The target is a STAS domain-containing protein from Aliamphritea.

Target sequence: MAPFSCKPEAPDTLLLSGDLIFATAEHARQVTEARLAERTGRVVMDFSEISRVDSSALAFWLSCQRLAERNSLSLEAYNFPDEMVQMAELVGLSSSRIWK

Starting minibinder: SLAEELKRAFEKVMEGPDPTLDDIYSAFKDFRKKNPSKISSPEAEAELAEVLEAYLWEVRRKKAQ

Here is the predicted structure of the unmutated complex.
């Protein structure tokens, strides 16, 4: 299990790394929401270093989107994992709520 | 309301033995299939997504006990 990390990479970019699975999802939500709460305007979440995902990953992403809506952030996901796209499409979630 | 209907569907999942995140996703998928014309605005989708998010985390919290 690779520990989850969310680090500033550029002024508007958060680099996500590690696993986004059942065991890591609550920690991932807590640290990422803290990073998002510090910001305004446009935020890019870069998933390029995320390793493993499971159904917890969509829960994580939904929480991020809800916080962004509440705080009027323009949240964008770069390198969104194909597995997460496939899971979202299977349940009928709108693409405008999941990824770019 | 549509959101309360979805909550009732999710509550049935939570009352069963050993609910999982996938059970919640399956219930959501079935709900959308039965109500396609009622989910036609961004506001309706946002409300349903909020309910979905709440129950995904609830299943997780229940499993941690």
């Amino acid at each position: 299990m690779a520990p989850f990390s969310c680090k500033p990479e550029a002024p508007d970019t958060l680099l996500l790394s590690g696993d986004l699975i059942f065991a890591t999802a609550e920690h991932a939500r807590q640290v990422t929401e803290a990073r998002l709460a510090e910001r305004t305007g446009r935020v890019v979440m870069d998933f390029s270093e995320i390793s493993r995902v499971d159904s917890s990953a969509l829960a994580f992403w939904l929480s991020c989107q809800r916080l962004a809506e509440r705080n009027s952030l323009s949240l964008e996901a770069y390198n969104f994992p194909d597995e997460m796209v496939q899971m979202a499409e299977l349940v009928g979630l709108s693409s405008s709520r999941i990824w770019k | 309301s549509l959101a309360e209907e979805l909550k009732r569907a999710f509550e049935k999942v939570m009352e069963g033995p050993d609910p999982t995140l996938d059970d919640i996703y399956s219930a959501f998928k079935d709900f959308r299939k039965k109500n396609p014309s009622k989910i036609s605005s961004p506001e309706a989708e946002a409300e349903l997504a909020e309910v979905l998010e709440a129950y995904l985390w609830e299943v997780r919290r229940k499993k941690a006990q």

Every structure here is predicted, and every verdict on binding is computed from the modelled interface rather than measured.

The first mutant changes Arg60 to Ile, in the binder's third helix. The takeaway: predicted binding improves on the starting design. Arg60 lies against target Phe22, hydrogen bonds to its backbone and forms a salt bridge with target Glu26. Ile gives up the polar bonds, keeps Phe22 and adds target Ser56, while binder Trp57 picks up target Phe60. A compact hydrophobic side chain seems to suit this spot better. This mutant becomes the template, the design that new mutants are built on and compared with.

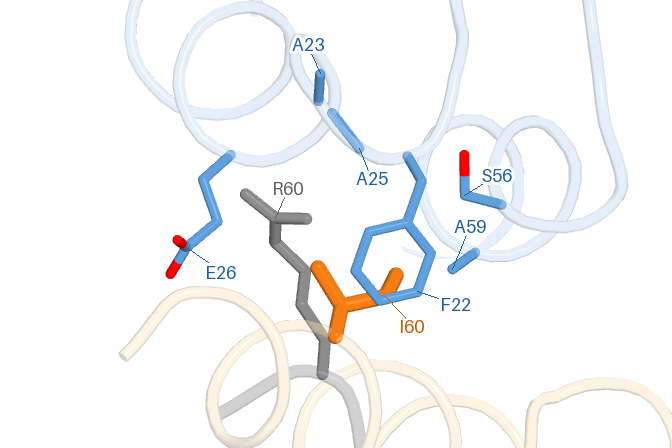
Arg60 to Ile near target Phe22, Glu26 and Ser56, with the old side chain gray, the new one orange and target residues blue. These views use one predicted model apiece and draw its polar contacts as dashes; the text follows the consensus of the predictions, so the two can differ.

Next come Lys34 to Glu and Trp57 to Phe. Against the template, predicted affinity is lower. Neither Lys nor Glu at 34, in the second helix, keeps a contact with the target. Trp57 lies across target Ala25, Glu26, Arg29, Ala59 and Phe60, and hydrogen bonds to Ser63 and the Ala59 backbone. Phe is smaller and has no ring NH, and it loses those bonds along with Phe60. That is the likelier cause, and the template stays.

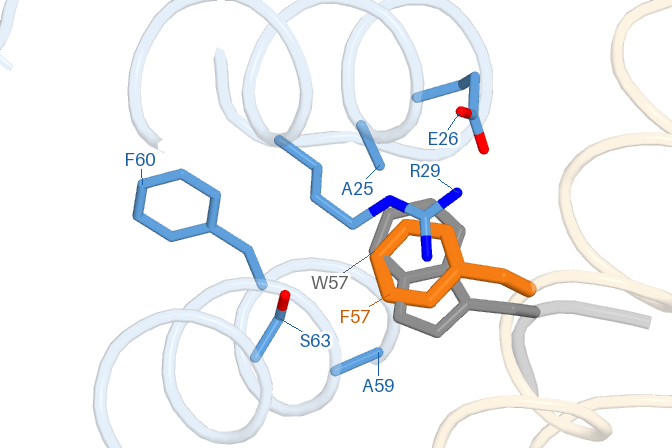
Trp57 to Phe, with target Ala25, Arg29, Ala59, Phe60 and Ser63.

Phe28 to Glu with Leu52 to Trp is flagged for a large predicted affinity loss. In the template, Phe28 on the second helix touches target Val91 and Leu93, and Leu52 on the third touches Leu62 and Leu93. The mutant docks differently, with Glu28 paired to target Arg66 and Trp52 against Leu62 and Arg66. Adding both charge and bulk at a hydrophobic patch probably displaces the binder.

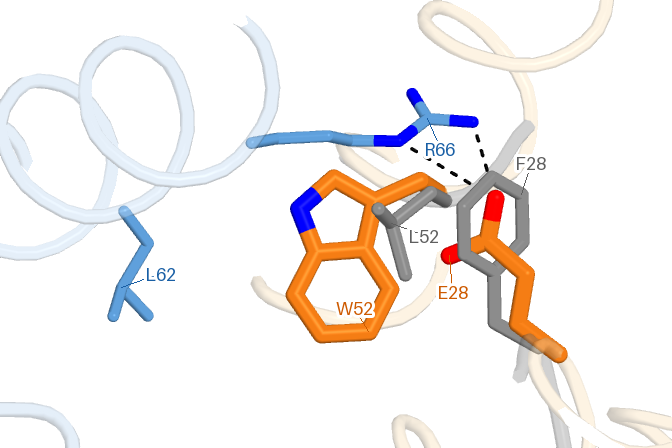
Leu52 to Trp and Phe28 to Glu near target Leu62 and Arg66, with the old binder laid onto the new pose.

For Glu53 to Met, in the third helix, the takeaway is that predicted binding deteriorates. Glu53 forms salt bridges with target Arg29 and Arg66 and a hydrogen bond with Ser63. Met still lies against target Leu62, Ser63 and Arg66 but makes none of those bonds. Binder Glu50 now pairs with Arg66, apparently without making up the difference, so this basic patch seems to call for an acid at 53.

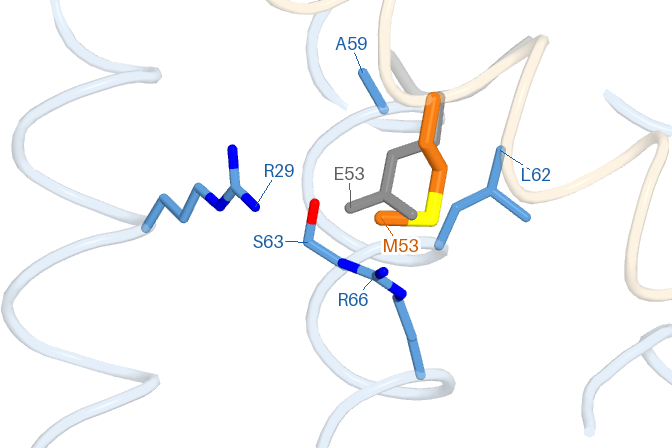
Glu53 to Met among target Arg29, Leu62, Ser63 and Arg66.

The mutant carrying Ala49 to Asp and Leu56 to Ile has far lower predicted affinity than the template. Both sites are on the third helix. Ala49 only grazes target Leu62, whereas Asp forms a salt bridge with target Arg97, and Ile56 touches target Ala59 as Leu does. These contacts do not explain the drop. A charge near hydrophobic surface, or a beta-branched side chain that fits the helix less well, could be responsible.

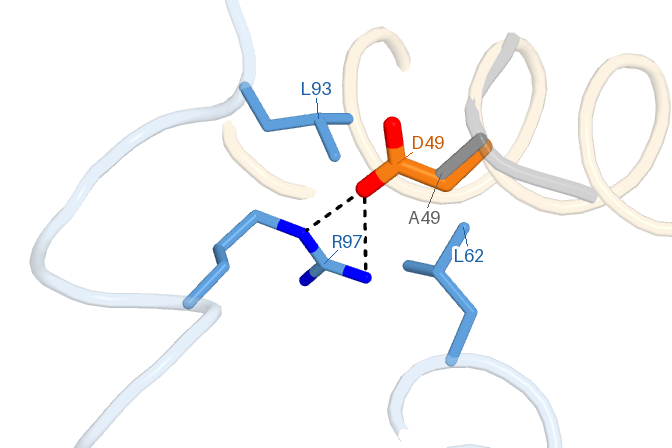
Ala49 to Asp, with target Leu62, Leu93 and Arg97.

Arg32 to His, Glu45 to Arg and Ala64 to Val together draw a flag for a predicted affinity loss. His32, on the second helix, stays against target Gly92 but lacks the hydrogen bond that Arg makes to its backbone. Position 45 remains marginal, brushing target Ile98 instead of Ser94. Val64 reaches target Phe22, where Ala only skims Glu26. The missing hydrogen bond is a plausible cost, though no mutation is isolated.

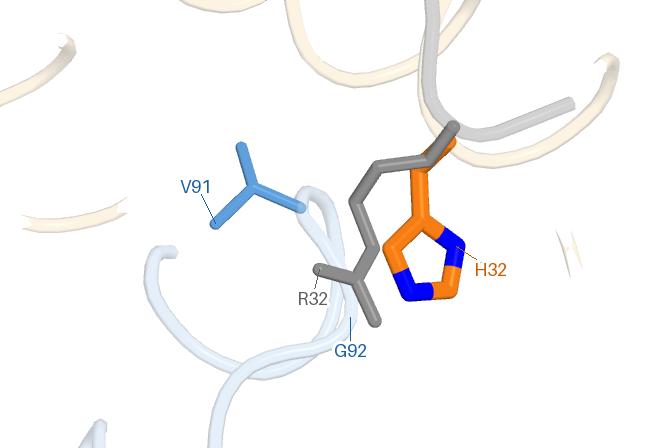
Arg32 to His beside target Val91 and Gly92.

The next mutant combines Lys29 to Tyr, Leu56 to Thr and Trp57 to Tyr. The takeaway: predicted binding deteriorates sharply. The complex cannot be modelled reliably, so only the old contacts offer clues. Lys29 is just within reach of target Leu90, but Leu56 and Trp57 both cover target Ala59. A small polar residue beside a smaller ring may leave that surface poorly filled.

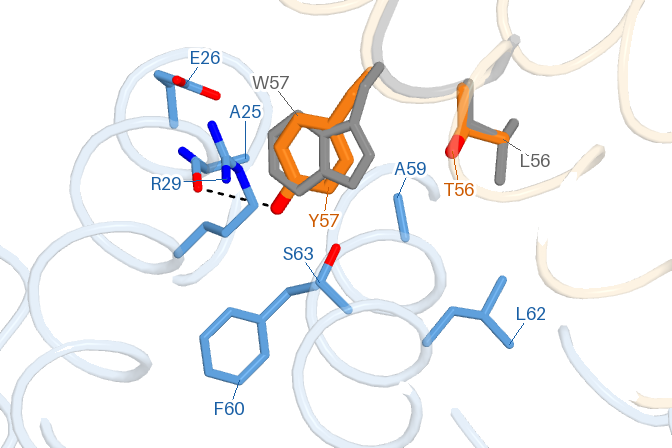
Trp57 to Tyr and Leu56 to Thr, with target Ala59, Phe60, Leu62 and Ser63.

With Glu50 to Asp, predicted affinity is similar to the template's. Both acids rest against target Arg66 from the third helix. The mutation shortens the side chain by a carbon and keeps its charge, which this position appears to tolerate. The template is unchanged.

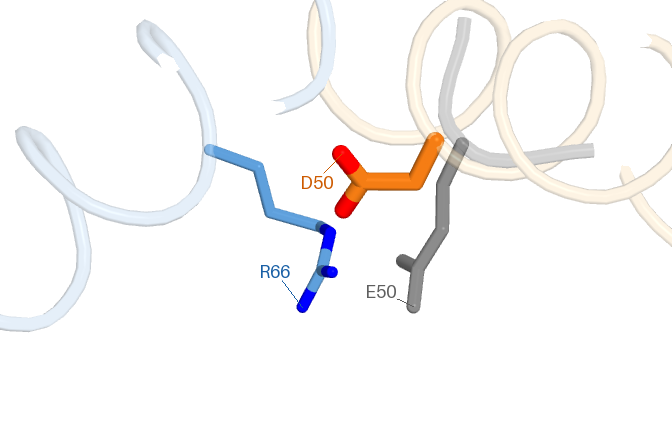
Glu50 to Asp next to target Arg66.

Ala49 to Ser paired with Glu53 to Met is flagged for a large predicted affinity loss. Met53 again gives up the bonds to target Arg29, Arg66 and Ser63, and binder Glu50 again pairs with Arg66. Ser49 grazes target Leu62 just as Ala does. The drop exceeds that for Met53 alone, suggesting that Ser adds a cost the contacts do not show, perhaps through its polarity or weaker helix preference.

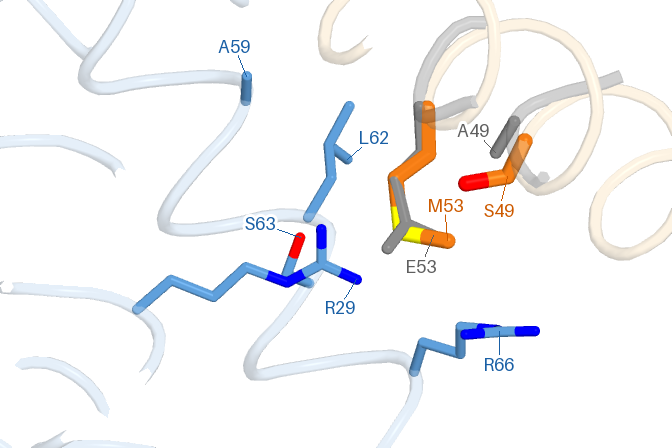
Glu53 to Met and Ala49 to Ser, with target Arg29, Leu62, Ser63 and Arg66.

Here is the takeaway for Tyr25 to Val, Lys29 to Ala and Trp57 to Asn: predicted binding deteriorates greatly. Tyr25, on the second helix, touches target Ser55, Leu58 and Val91 and hydrogen bonds to the Ser55 backbone. Val reaches only target Leu90, which Ala29 also touches. Asn57 hardly meets the surface that Trp covers, and binder Glu53 loses its bridge to target Arg29. Removing both large rings probably strips away too much buried surface.

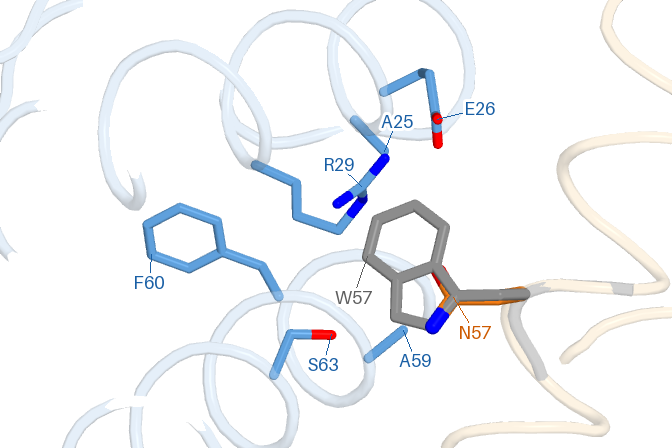
Trp57 to Asn, with target Ala25, Arg29, Ala59, Phe60 and Ser63.

For Leu52 to Glu with Leu56 to Phe, predicted affinity comes out far below the template's. Glu52 abandons target Leu62 and Leu93 for a salt bridge with Arg97, while Phe56 stays on target Ala59. The binder shifts: its Tyr25 moves from the target's Ser55 backbone and Leu58 to Gly92, and its Phe28 loses target Leu93. As with Asp49, a bridge to Arg97 accompanies a poor result, here probably at the expense of hydrophobic fit.

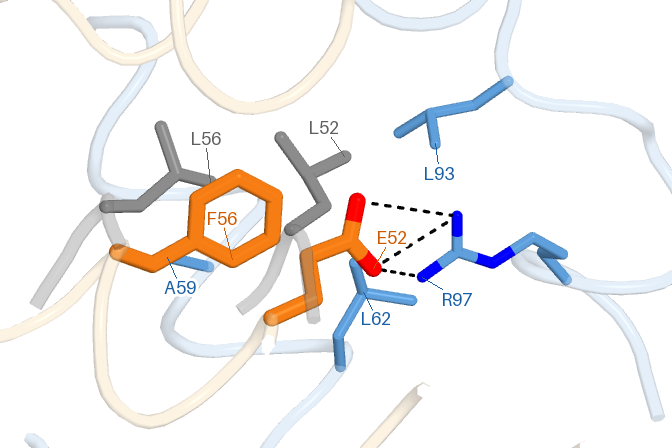
Leu56 to Phe and Leu52 to Glu, with target Ala59, Leu62, Leu93 and Arg97.

The combination of Leu21 to Phe, Asp22 to Ser and Leu56 to Gln raises a flag for a steep predicted affinity loss. No dependable binding arrangement emerges. In the template, Leu21 sits at the start of the second helix against target Phe22, Ser55 and Ser56, and Asp22 brushes Ser55. Extra bulk at 21 or a polar amide over target Ala59 could each upset the fit.

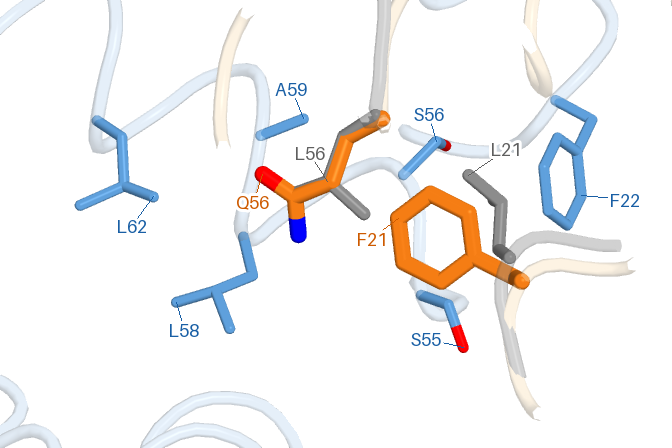
Leu21 to Phe and Leu56 to Gln, with target Phe22, Ser55, Ser56 and Ala59.

Leu21 to Val, Leu52 to Arg and Arg61 to Pro arrive together. The takeaway: predicted binding deteriorates badly. The binder's placement is again uncertain. Val shortens the side chain facing target Phe22, and Arg52 brings charge to a site that meets target Leu62 and Leu93. Pro61 removes a positive charge near target Arg29 but is likely to disrupt the third helix. The effects cannot be separated.

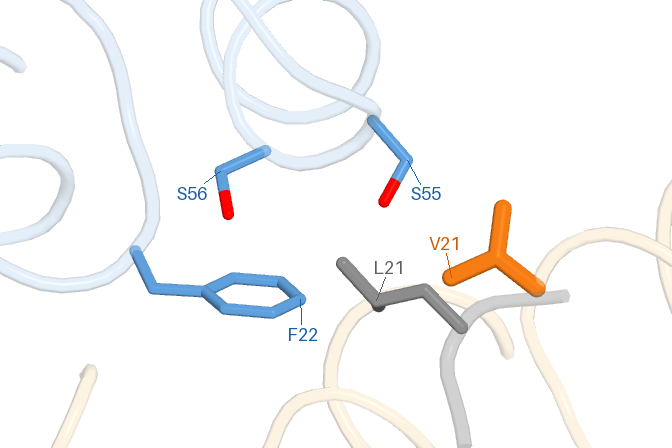
Leu21 to Val, with target Phe22, Ser55 and Ser56.

The mutant with Leu21 to Trp and Arg61 to Glu has much lower predicted affinity than the template. Its complex is too uncertain to read contacts from. Glu61 should in principle relieve the repulsion between binder Arg61 and target Arg29. Suspicion therefore falls on Trp21, which may be too large for the space that Leu occupies by target Phe22, Ser55 and Ser56.

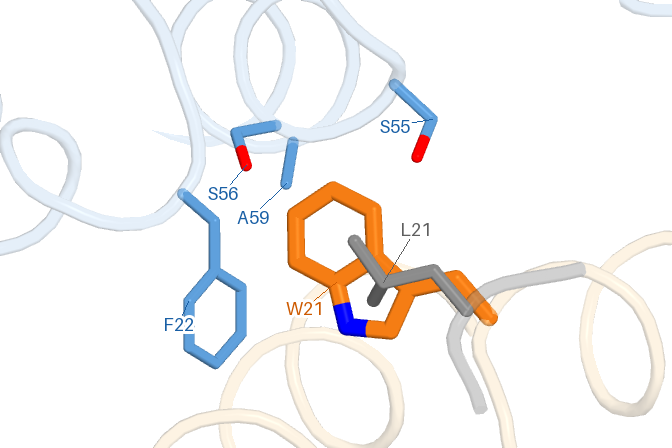
Leu21 to Trp near target Phe22, Ser55, Ser56 and Ala59.

Lys63 to Gln is flagged as making little difference to predicted affinity. Near the end of the third helix, either side chain lies against target Phe22. The contact seems to depend on the side chain's hydrocarbon stretch more than on its charge. The template keeps Lys63.

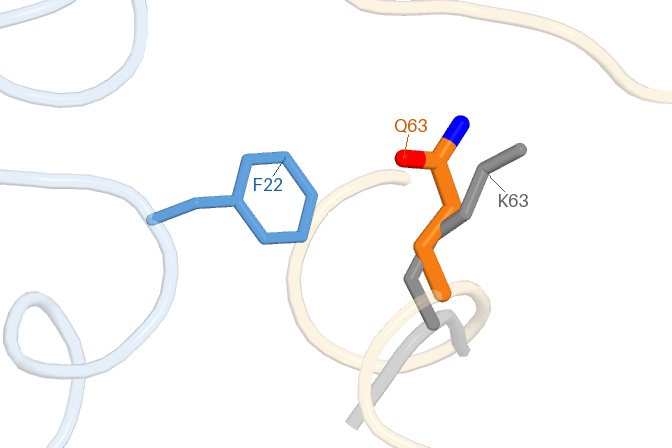
Lys63 to Gln beside target Phe22.

The takeaway for Trp57 to Ile is that predicted binding deteriorates severely. The binder can no longer be placed with confidence, and this time a single mutation is responsible. Ile is hydrophobic, but it offers neither a broad ring to span target Ala25, Arg29, Ala59 and Phe60 nor a hydrogen bond for Ser63. With the Phe, Tyr and Asn mutants, this suggests that the site depends on the size and polar NH of the indole.

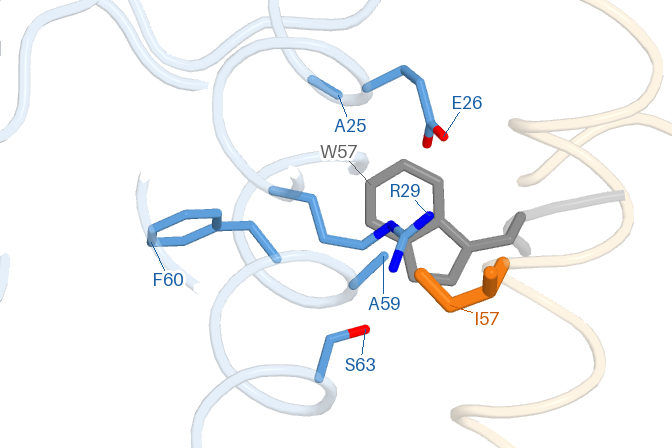
Trp57 to Ile, with target Ala25, Arg29, Ala59, Phe60 and Ser63.

Ala49 to Leu, Arg61 to Glu and Ala64 to Asn all lie on the third helix. Against the template, predicted affinity is higher. Leu49 reaches target Leu93, where Ala only grazes Leu62. Asn64 touches target Phe22 and hydrogen bonds to Glu26. Glu61 ends the repulsion with target Arg29, though it now sits against the like-charged Glu26, and binder Glu50 bridges to target Arg66. Credit cannot be divided, but the result fits Trp21 being the problem in the earlier Glu61 mutant. All three mutations enter the template.

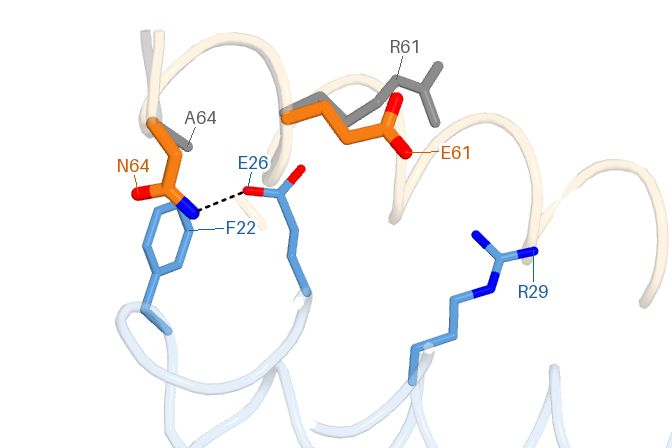
Arg61 to Glu and Ala64 to Asn, with target Phe22, Glu26 and Arg29.

Leu21 to Pro with Lys63 to His is flagged for a predicted affinity gain. Pro21 keeps Leu's contacts with target Phe22, Ser55 and Ser56, and His63 stays on Phe22. Nearby, binder Thr20 joins in at target Phe22, and binder Asp22 hydrogen bonds to the side chain and backbone of target Ser55. In exchange, binder Tyr25 loses target Val91 and its Ser55 backbone bond, and binder Arg32 loses its bond to target Gly92. Proline is well tolerated at the start of a helix and may settle this end against the target, although His63 could also contribute. Both mutations are carried into the template.

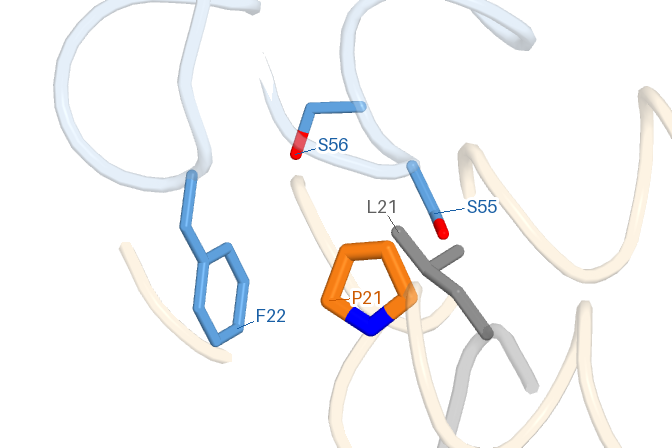
Leu21 to Pro, with target Phe22, Ser55 and Ser56.

For Tyr25 to Glu with Glu61 to Lys, the takeaway is that predicted binding deteriorates markedly. In the current template, Tyr25 touches target Ser55, Leu58, Met87 and Leu90. Glu keeps Ser55 and Met87 and gains a hydrogen bond to Ser55, but loses the leucines. Glu61 by now forms a salt bridge with target Arg29, which Lys turns into repulsion. Binder Pro21, Phe28 and Leu49 also lose contacts, while Glu53 and Trp57 gain some. Both mutations plausibly hurt, and neither is kept.

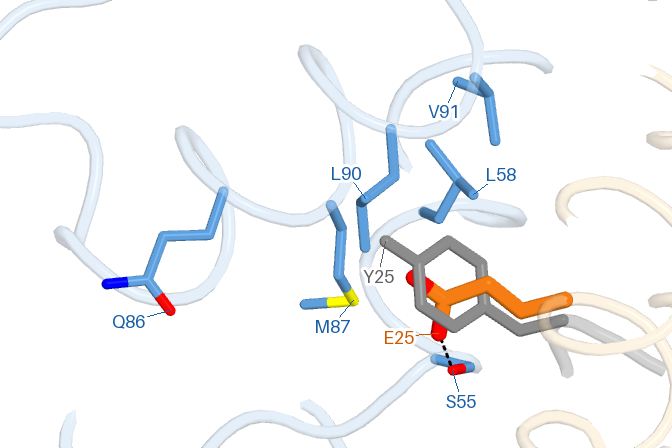
Tyr25 to Glu, with target Ser55, Leu58, Met87 and Leu90.

The best design overall is the template carrying Pro21, Leu49, Ile60, Glu61, His63 and Asn64. Its interface is modelled with confidence, and its predicted binding is far better than that of the starting design.

Final sequence: SLAEELKRAFEKVMEGPDPTPDDIYSAFKDFRKKNPSKISSPEAEAELLEVLEAYLWEVIEKHNQ

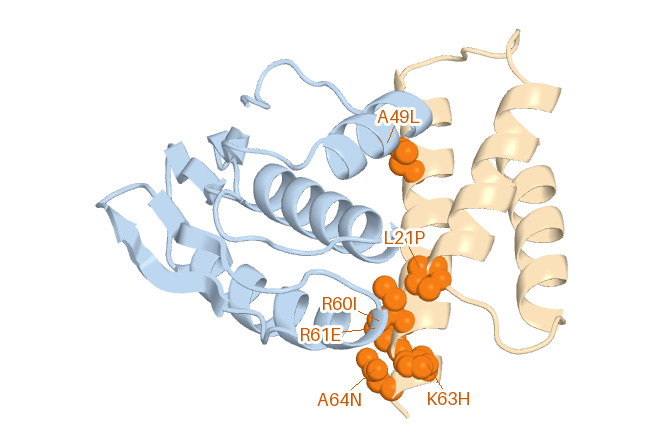
The final complex, with the target pale blue, the binder pale orange and side chains that differ from the start as orange spheres.

For this target, the predictions favor a hydrophobic interface with a few well-placed polar groups. Binder Trp57 has the clearest support, covering target Ala25, Arg29 and Ala59 and hydrogen bonding to Ser63. Beside it, they favor Glu at 53 for target Ser63 and Arg66, and Ile over Arg at 60 against target Phe22. Binder Tyr25, Phe28, Leu49, Leu52 and Leu56 cover the hydrophobic surface formed by target Leu58, Ala59, Leu62, Met87, Leu90 and Val91, although these positions change only in combined mutants.

With the same caveat, the predictions favor Pro at binder position 21, with Asp22 bonding to target Ser55, an acid at 61 facing target Arg29, and Asn at 64 for target Glu26. Position 50 accepts either acid, and 63 accepts Lys, Gln or His. They disfavor smaller side chains at 57, large rings at 21, replacements for Leu56, and charged or polar residues on the hydrophobic face, even when these gain a salt bridge to target Arg66 or Arg97.